A binder for this site has to cover greasy side chains exposed on a set of β-strands while accommodating the acidic and polar groups beside them. The target is an arrestin-like N-terminal domain-containing protein from Hyphomicrobiales, possibly just one domain of it, and the binder is a nanobody. All structures and binding effects described here come from prediction rather than experiment.

Target sequence: MQTVRFKAGDTLSFVGQVNVADGVQWAGRGKIRKSDGTQVADLDVSLTGDLQKWVVIEKAASETAFWPNPATPGASVELFFDYELYDPLGDTVLSSETVRVIVEYDPTRG

Starting nanobody: EVQLVESGGGLVQAGGSLRLSCVASGIILSKGLNAWYRQPPGNERDWVATIYRKIILYADSVKGRFTVSRDNAKNTLYLQMNSLEPEDTATYYCWDSKANIWGQGTLVTVSS

A model of the two together, with the target as the first chain:
């Protein structure tokens, strides 16, 4: 399971290699959740690339500022996200493996 | 008017180092996903490295030897290549996602 570390209030960014069929206008969708399954947010998912394709997954700092985050120094909160690539003109859906997100304590935030 | 221009290629002995540059005009590199590819003689173009925001990814064959970086003030993408091997011989290309364009390439030849 891949792990990403960040602080709430920063831009969340993730880039992954993907191998998907050429000629399909792949769309993407993603969700981030707590360990108990409670959804925190939808993620912005886009696909780019020419020979090598890349999924780009993002969420703006203004939105992540309200995500679950640790209250004390040295503590952390775990979130989990996955994404899907799908063909809007067909039935194909390709699901990602789950990515673990560790939200670290940010002493500069009140 | 949008261009990517690679430079810095040349002949180098195995174990040596080179730094490649890719200067962009008509676009801002830092707003997109930027990548290096290479095409060995008689082979297909292969991915080498990618930079997007603070995220940097490398092909397994170059991890630990190559470093991608970007100078936003000069609108220039770099590839530092260390511990070069004959298998690194190729024409190297840069690519930008916003414009979906390639440079014309710079040839790197690594001799044993």
């Amino acid at each position: 399971m891949q792990t990403v570390r960040f602080k709430a209030g920063d831009t969340l960014s993730f880039v992954g290699q993907v191998n998907v069929a050429d000629g399909v206008q792949w769309a993407g969708r993603g969700k981030i959740r707590k360990s108990d399954g409670t959804q925190v947010a939808d993620l912005d998912v886009s696909l780019t690339g020419d020979l090598q394709k890349w999924v780009v997954i993002e969420k703006a700092a203004s939105e992540t500022a309200f995500w679950p985050n640790p209250a004390t120094p040295g503590a952390s909160v775990e979130l989990f996200f996955d994404y899907e690539l799908y063909d809007p003109l067909g039935d194909t859906v390709l699901s990602s493996e789950t990515v673990r997100v560790i939200v670290e304590y940010d002493p500069t935030r009140g | 008017e949008v261009q990517l221009v690679e430079s810095g290629g040349g002949l180098v002995q195995a174990g040596g180092s080179l730094r490649l540059s890719c200067v962009a005009s008509g676009i801002i590199l830092s707003k997109g996903l930027n990548a290096w590819y290479r095409q060995p003689p008689g082979n297909e173009r292969d991915w080498v490295a990618t930079i997007y925001r603070k995220i940097i990814l490398y092909a397994d064959s170059v991890k630990g030897r190559f470093t991608v970086s970007r100078d936003n003030a000069k609108n220039t993408l770099y590839l530092q290549m260390n511990s070069l091997e004959p298998e690194d011989t190729a024409t190297y290309y840069c690519w930008d996602s916003k414009a979906n364009i390639w440079g014309q390439g710079t040839l790197v030849t690594v001799s044993s």

Numbering is sequential along each chain, not by an antibody scheme. Every edit is made in the nanobody, on the best design so far, called the reference.

## Trial 1: Positions 52 and 53

In CDR2, Tyr52 rests on the target's Val15, Val56 and Glu58 and hydrogen-bonds to that glutamate, with which Arg53 forms a salt bridge. What follows from changing Tyr52 to Leu and Arg53 to Lys?

The pair is predicted to be severely damaging, and no reliable binding pose emerges. Losing the ring or the guanidinium group could be responsible.

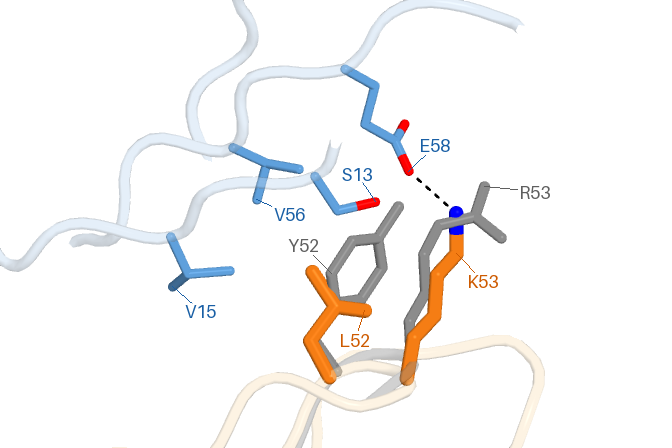
Tyr52 to Leu and Arg53 to Lys near target Val15, Val56 and Glu58, with old side chains gray, new ones orange and target residues blue. These views use one predicted model apiece and draw its polar contacts as dashes; the text goes by what most predictions agree on, which may be fewer bonds.

## Trial 2: Position 52

Tyr52 to Phe removes the hydroxyl from the ring lying against the target's Glu58. How much does that group matter?

The edit is predicted to be tolerated, and the reference stands. Phenylalanine touches the same target residues without the hydrogen bond, suggesting that packing is this position's main job.

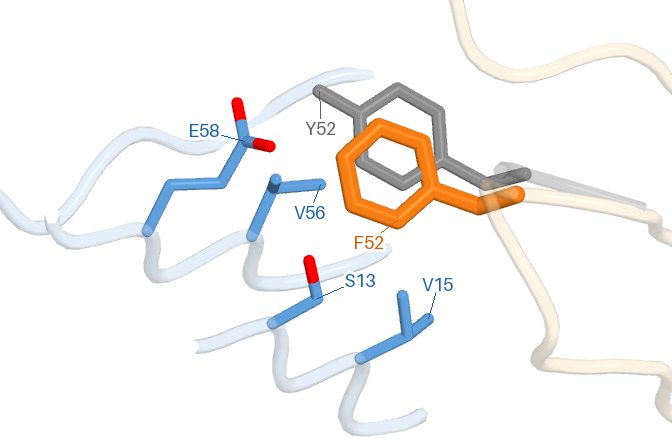
Tyr52 to Phe beside target Val15, Val56 and Glu58.

## Trial 3: Position 56

Ile56, in CDR2, makes no lasting contact with the target. What does Ile56 to Glu do?

It is expected to enhance affinity and enters the reference. The glutamate also stays off the target, while the binder's Arg53 gains a hydrogen bond to target Ser13. Any benefit is probably indirect, perhaps through loop shape.

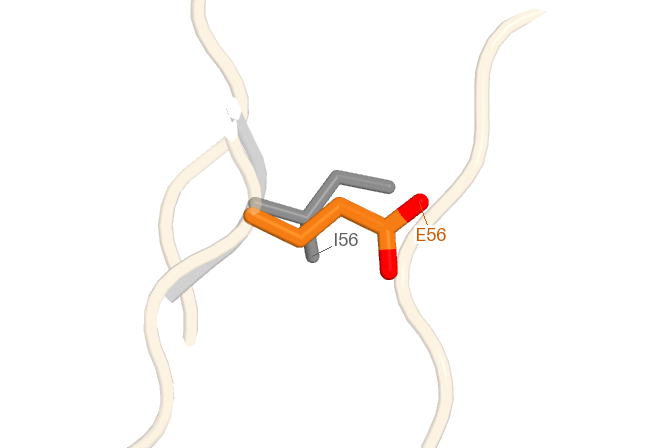
Ile56 to Glu, with no target residue close enough to draw.

## Trial 4: Position 50

The binder's Thr50 sits against the target's Trp54. How does Thr50 to Asn fare?

It is predicted to be highly damaging, leaving no dependable pose. A longer, more polar side chain may fit poorly against the indole ring.

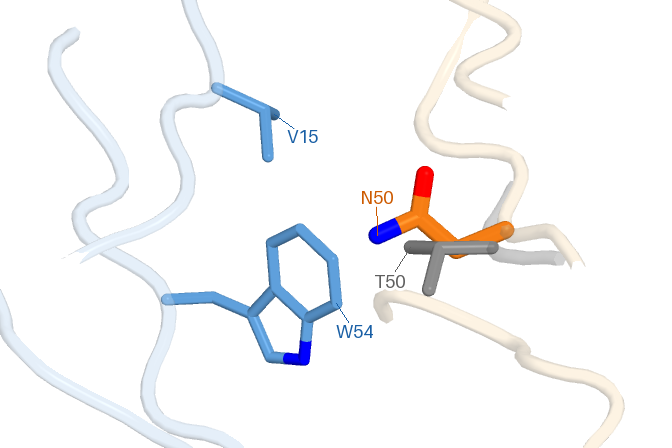
Thr50 to Asn near target Val15 and Trp54.

## Trial 5: Positions 53 and 55

Arg53 bonds to the target's Ser13 and Glu58, while Ile55 covers target Ser13, Phe14 and Val15. What comes of Arg53 to Gln with Ile55 to Lys?

Together they are expected to reduce affinity sharply, and the complex cannot be modelled with confidence. Glutamine cannot form the salt bridge, and lysine would bring charge to a largely nonpolar patch. Either could explain the loss.

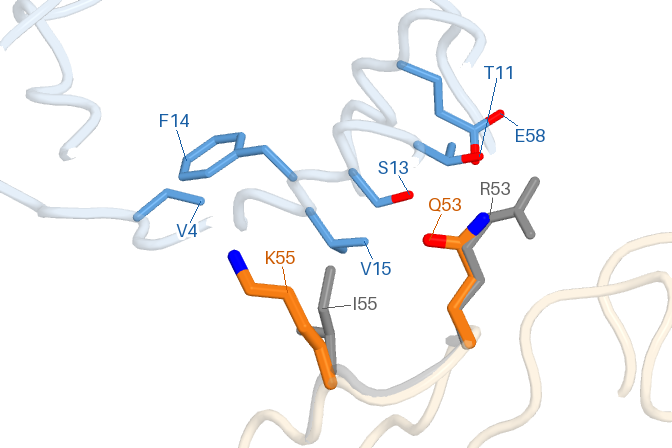
Arg53 to Gln and Ile55 to Lys, overlaid on the reference pose near target Ser13, Phe14, Val15 and Glu58.

## Trial 6: Positions 33 and 97

Leu33 in CDR1 leans on the target's Trp54, and Ser97 in CDR3 grazes target Thr48. How does the site respond to Leu33 to Arg and Ser97 to Arg?

The predicted damage is severe, with no convincing pose. One or both long, charged side chains may crowd the interface.

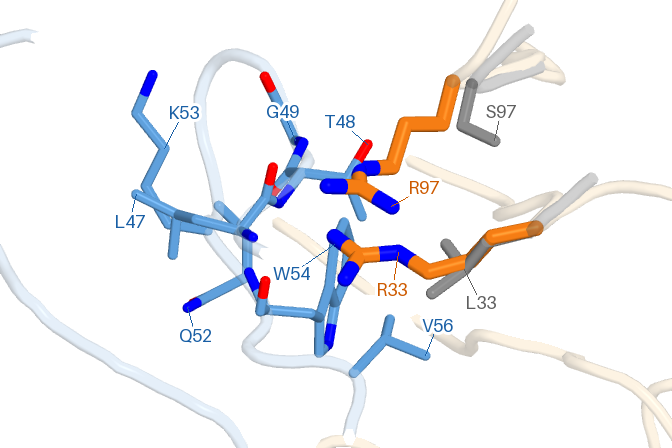
Leu33 to Arg and Ser97 to Arg, overlaid on the reference pose near target Thr48 and Trp54.

## Trial 7: Positions 35 and 55

Ala35 just brushes the target's Trp54, and Ile55 lies along the target strand from Ser13 to Val15. What happens with Ala35 to Lys and Ile55 to Thr?

A large drop in affinity is expected, and the pose becomes uncertain. Burying lysine in an alanine-sized space is a plausible cause, though the threonine may contribute.

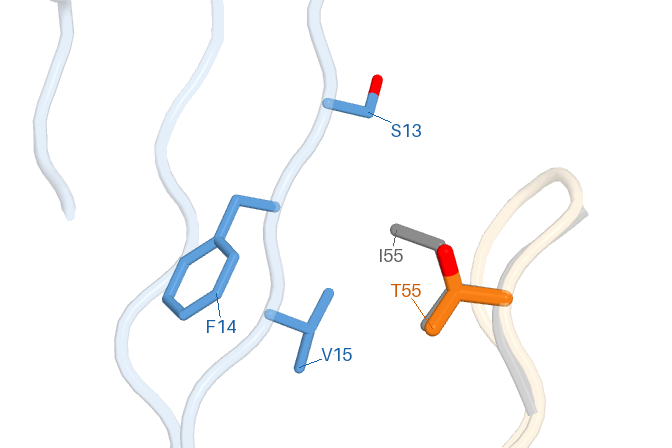
Ile55 to Thr, overlaid on the reference pose beside target Ser13, Phe14 and Val15.

## Trial 8: Positions 95 and 97

In CDR3, Trp95 lies on the target's Gly49 and Asp50, while Ser97 scarcely reaches target Thr48. What is the effect of Trp95 to Asp and Ser97 to Asp?

The pair is predicted to be advantageous, and both edits are carried forward. Asp97 hydrogen-bonds to target Thr48, which the binder's Leu33 now touches too. These gains may outweigh two apparent costs: Asp95 sits near the like charge of target Asp50, and the binder's Trp102 loses its hold on that residue.

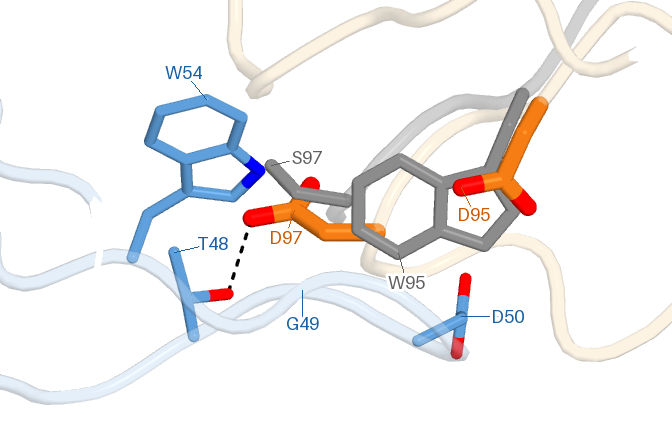
Trp95 to Asp and Ser97 to Asp near target Thr48, Gly49 and Asp50.

## Trial 9: Positions 50 and 97

Thr50 meets the target's Trp54, and Asp97 bonds to target Thr48. Where do Thr50 to Ala and Asp97 to Ser lead?

They are expected to reduce affinity. Alanine still touches the tryptophan and serine still bonds to the threonine, so the contacts offer no clear explanation.

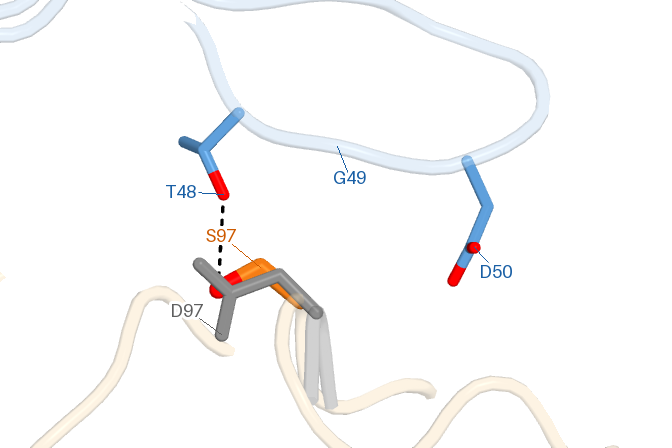
Asp97 to Ser near target Thr48, Gly49 and Asp50.

## Trial 10: Position 33

Leu33 spans the target's Thr48 and Trp54. What does Leu33 to Thr bring?

The edit is predicted to be damaging. Threonine hydrogen-bonds to target Thr48 and touches Gly49 but leaves Trp54, and several contacts elsewhere shift. The new bond seemingly cannot repay the lost hydrophobic cover.

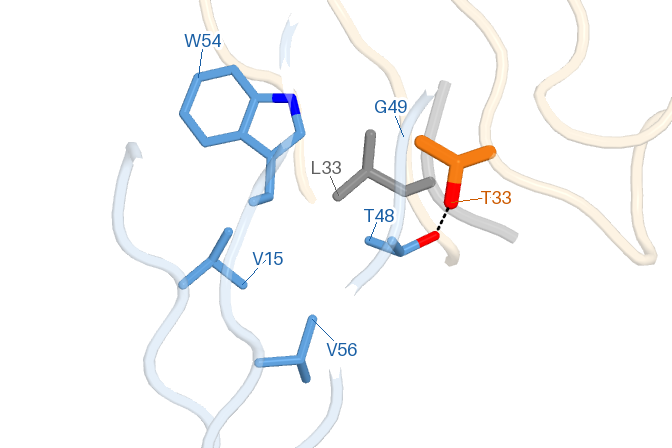
Leu33 to Thr among target Thr48, Gly49 and Trp54.

## Trial 11: Position 55

Ile55 contacts the target's Ser13, Phe14 and Val15. How does the polar replacement Ile55 to Asn compare?

It is predicted to be tolerated, though it does not displace the reference. Asparagine keeps contact with target Val15 and hydrogen-bonds to Ser13, which may offset the reduced packing.

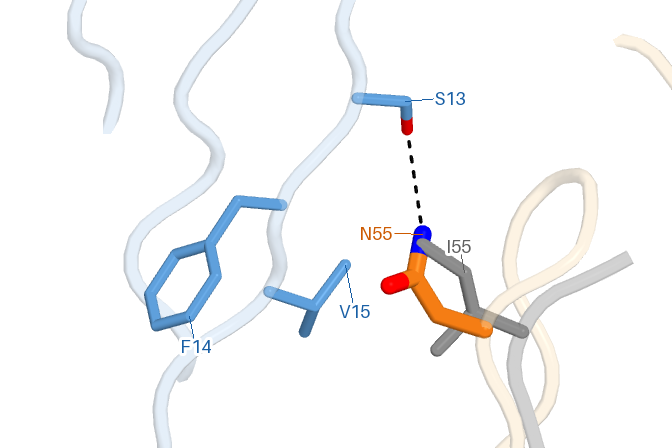
Ile55 to Asn beside target Ser13, Phe14 and Val15.

## Trial 12: Position 52

Tyr52 covers the target's Val15, Val56 and Glu58. What does the same residue type do here, in Tyr52 to Asn?

Affinity is expected to fall steeply. Asparagine only skims target Ser13 and Val15. Since phenylalanine was tolerated, the missing ring is the likely cause.

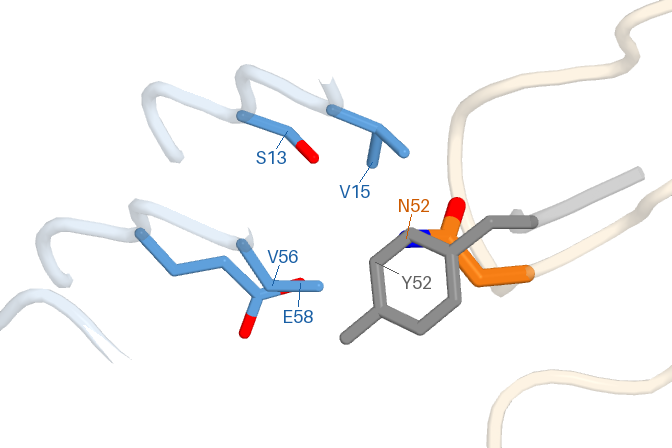
Tyr52 to Asn near target Ser13, Val15, Val56 and Glu58.

## Trial 13: Positions 55 and 96

Ile55 runs along the target's Ser13 to Val15, and Asp96 lightly touches target Asp50. What results from Ile55 to Leu and Asp96 to His?

The combination is predicted to be damaging. Leucine retains only target Val15, without asparagine's compensating bond, while histidine stays at the fringe. Thinner strand contact may be the reason, but the edits cannot be separated.

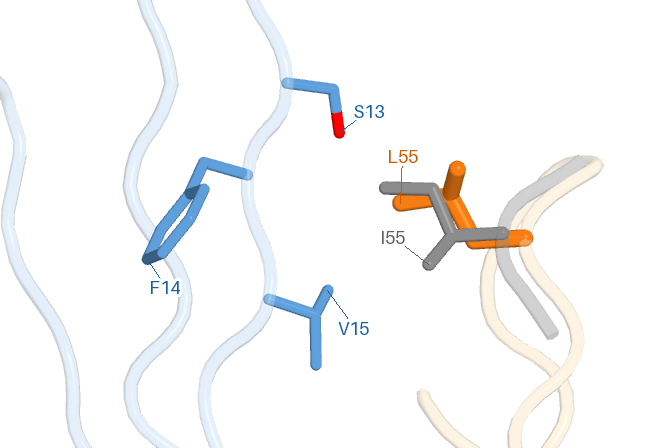
Ile55 to Leu beside target Ser13, Phe14 and Val15.

## Trial 14: Position 33

Leu33 nestles against the target's Thr48 and Trp54. How does its isomer perform in Leu33 to Ile?

This edit is expected to reduce affinity greatly. Isoleucine touches both target residues, so the contacts do not explain it. Like threonine, it branches next to the backbone, a shape that may suit this position poorly.

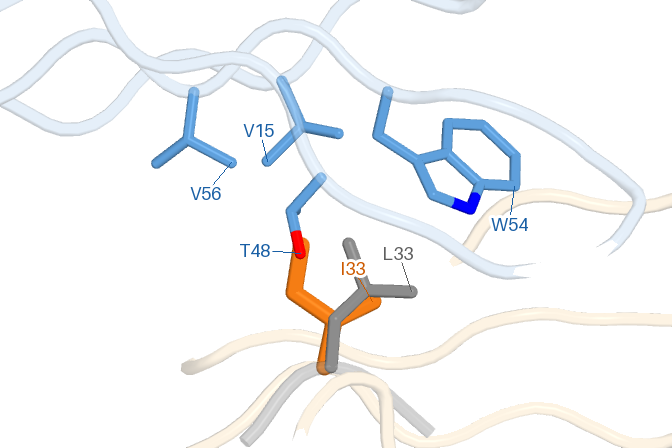
Leu33 to Ile near target Thr48 and Trp54.

## Trial 15: Position 57

Leu57 in CDR2 bridges the target's Val15 and Trp54. What does a larger hydrophobe do in Leu57 to Trp?

It is predicted to be very damaging. Tryptophan keeps both partners, but the binder's Ile55 loses its contacts with target Ser13, Phe14 and Val15. The extra bulk probably lifts the loop off that strand.

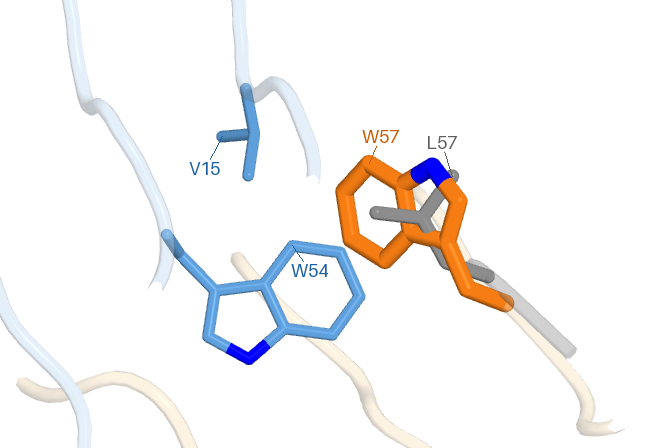
Leu57 to Trp beside target Val15 and Trp54.

## Trial 16: Positions 33 and 57

Both leucines touch the target's Trp54, with Leu33 also reaching target Thr48 and Leu57 target Val15. How do Leu33 to Tyr and Leu57 to His fare?

A major loss of affinity is predicted, and no trustworthy pose remains. Rigid rings may fit badly in one or both spaces.

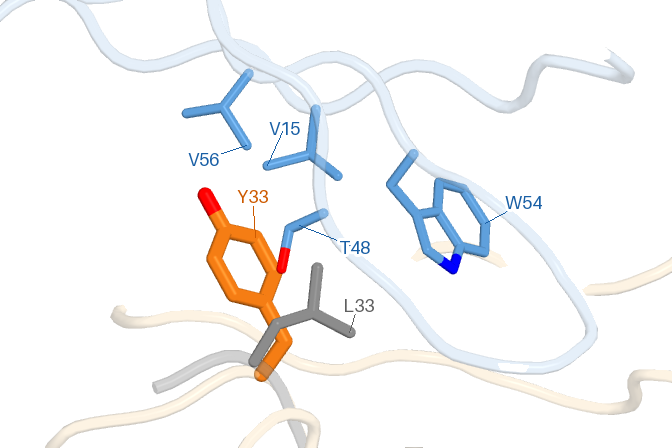
Leu33 to Tyr near target Val15, Thr48 and Trp54.

## Trial 17: Positions 52 and 55

Tyr52 lies over the target's Val15, Val56 and Glu58, and Ile55 over target Ser13 to Val15. What follows from Tyr52 to Trp and Ile55 to Tyr?

The pair is expected to enhance affinity and joins the reference. Trp52 loses the hydrogen bond to target Glu58 but extends its packing to Ser13 and Phe14. Tyr55 keeps isoleucine's partners and bonds to the backbone of target Ser13. Broader coverage probably helps, although neither edit can be credited alone.

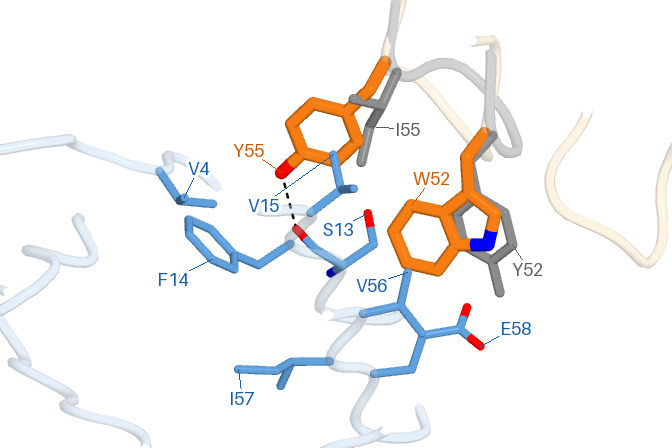
Tyr52 to Trp and Ile55 to Tyr near target Ser13, Phe14, Val15, Val56 and Glu58.

## Trial 18: Positions 55 and 96

Tyr55 covers the target's Ser13 to Val15 and bonds to the backbone there, while Asp96 grazes target Asp50. What comes of Tyr55 to Thr and Asp96 to Ser?

Reduced affinity is expected. Threonine touches only target Val15 and loses the bond, and serine remains peripheral. The smaller footprint is a likely cause, though the serine could share the blame.

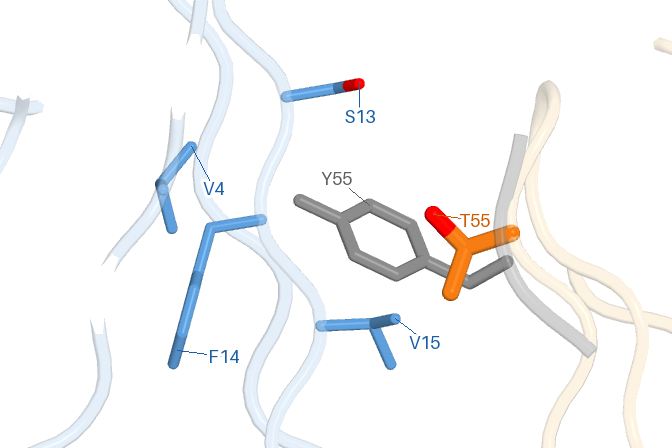
Tyr55 to Thr beside target Ser13, Phe14 and Val15.

## Trial 19: Positions 33 and 97

Leu33 contacts the target's Thr48 and Trp54, and Asp97 bonds to that threonine. What happens with Leu33 to Asn and Asp97 to Tyr?

The edits are predicted to be severely damaging, yielding no credible pose. Asparagine may cover the tryptophan poorly, or tyrosine may be too bulky.

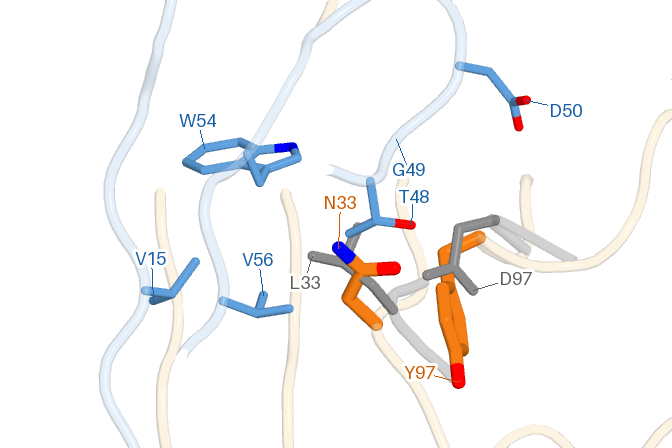
Leu33 to Asn and Asp97 to Tyr, overlaid on the reference pose near target Thr48, Asp50 and Trp54.

## What the target asks for

The best design comes from trial 17 and carries Tyr52 to Trp, Ile55 to Tyr, Ile56 to Glu, Trp95 to Asp and Ser97 to Asp. Its interface is modelled confidently, and its predicted affinity is far above that of the start.

Final nanobody: EVQLVESGGGLVQAGGSLRLSCVASGIILSKGLNAWYRQPPGNERDWVATIWRKYELYADSVKGRFTVSRDNAKNTLYLQMNSLEPEDTATYYCDDDKANIWGQGTLVTVSS

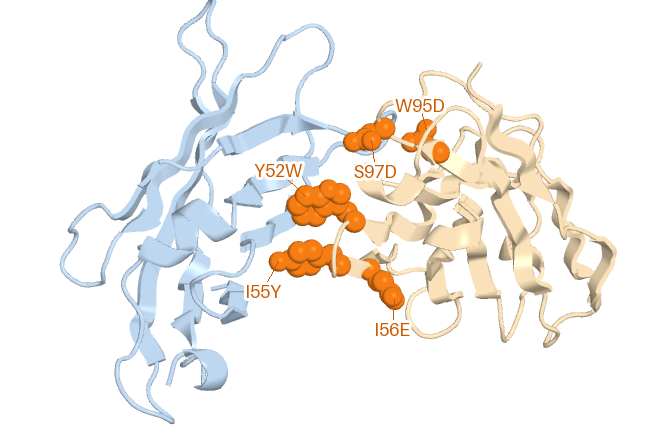
The final complex, with the target pale blue, the binder pale orange and side chains that differ from the start as orange spheres.

The predictions favor broad coverage of the target's Ser13 to Val15 strand and neighbouring Val56. That means an aromatic ring at binder position 52 and a residue at 55 that packs widely or hydrogen-bonds to target Ser13, with tryptophan and tyrosine the best pairing tried. Arg53 supplies the salt bridge to target Glu58, though it was never edited alone, and Glu56 appears to help indirectly.

Around the target's Trp54, they favor keeping the binder's Leu33, Thr50 and Leu57. In CDR3 they favor aspartates at 95 and 97 together, the latter bonding to target Thr48. The framework's Tyr37, Arg45, Trp47 and Trp102 hold the target's Leu51 and Gln52 but went untested.

The predictions argue against losing the ring at binder position 52, and against adding bulk, charge or different branching around the target's Trp54, where even a leucine isomer is expected to cost much of the affinity.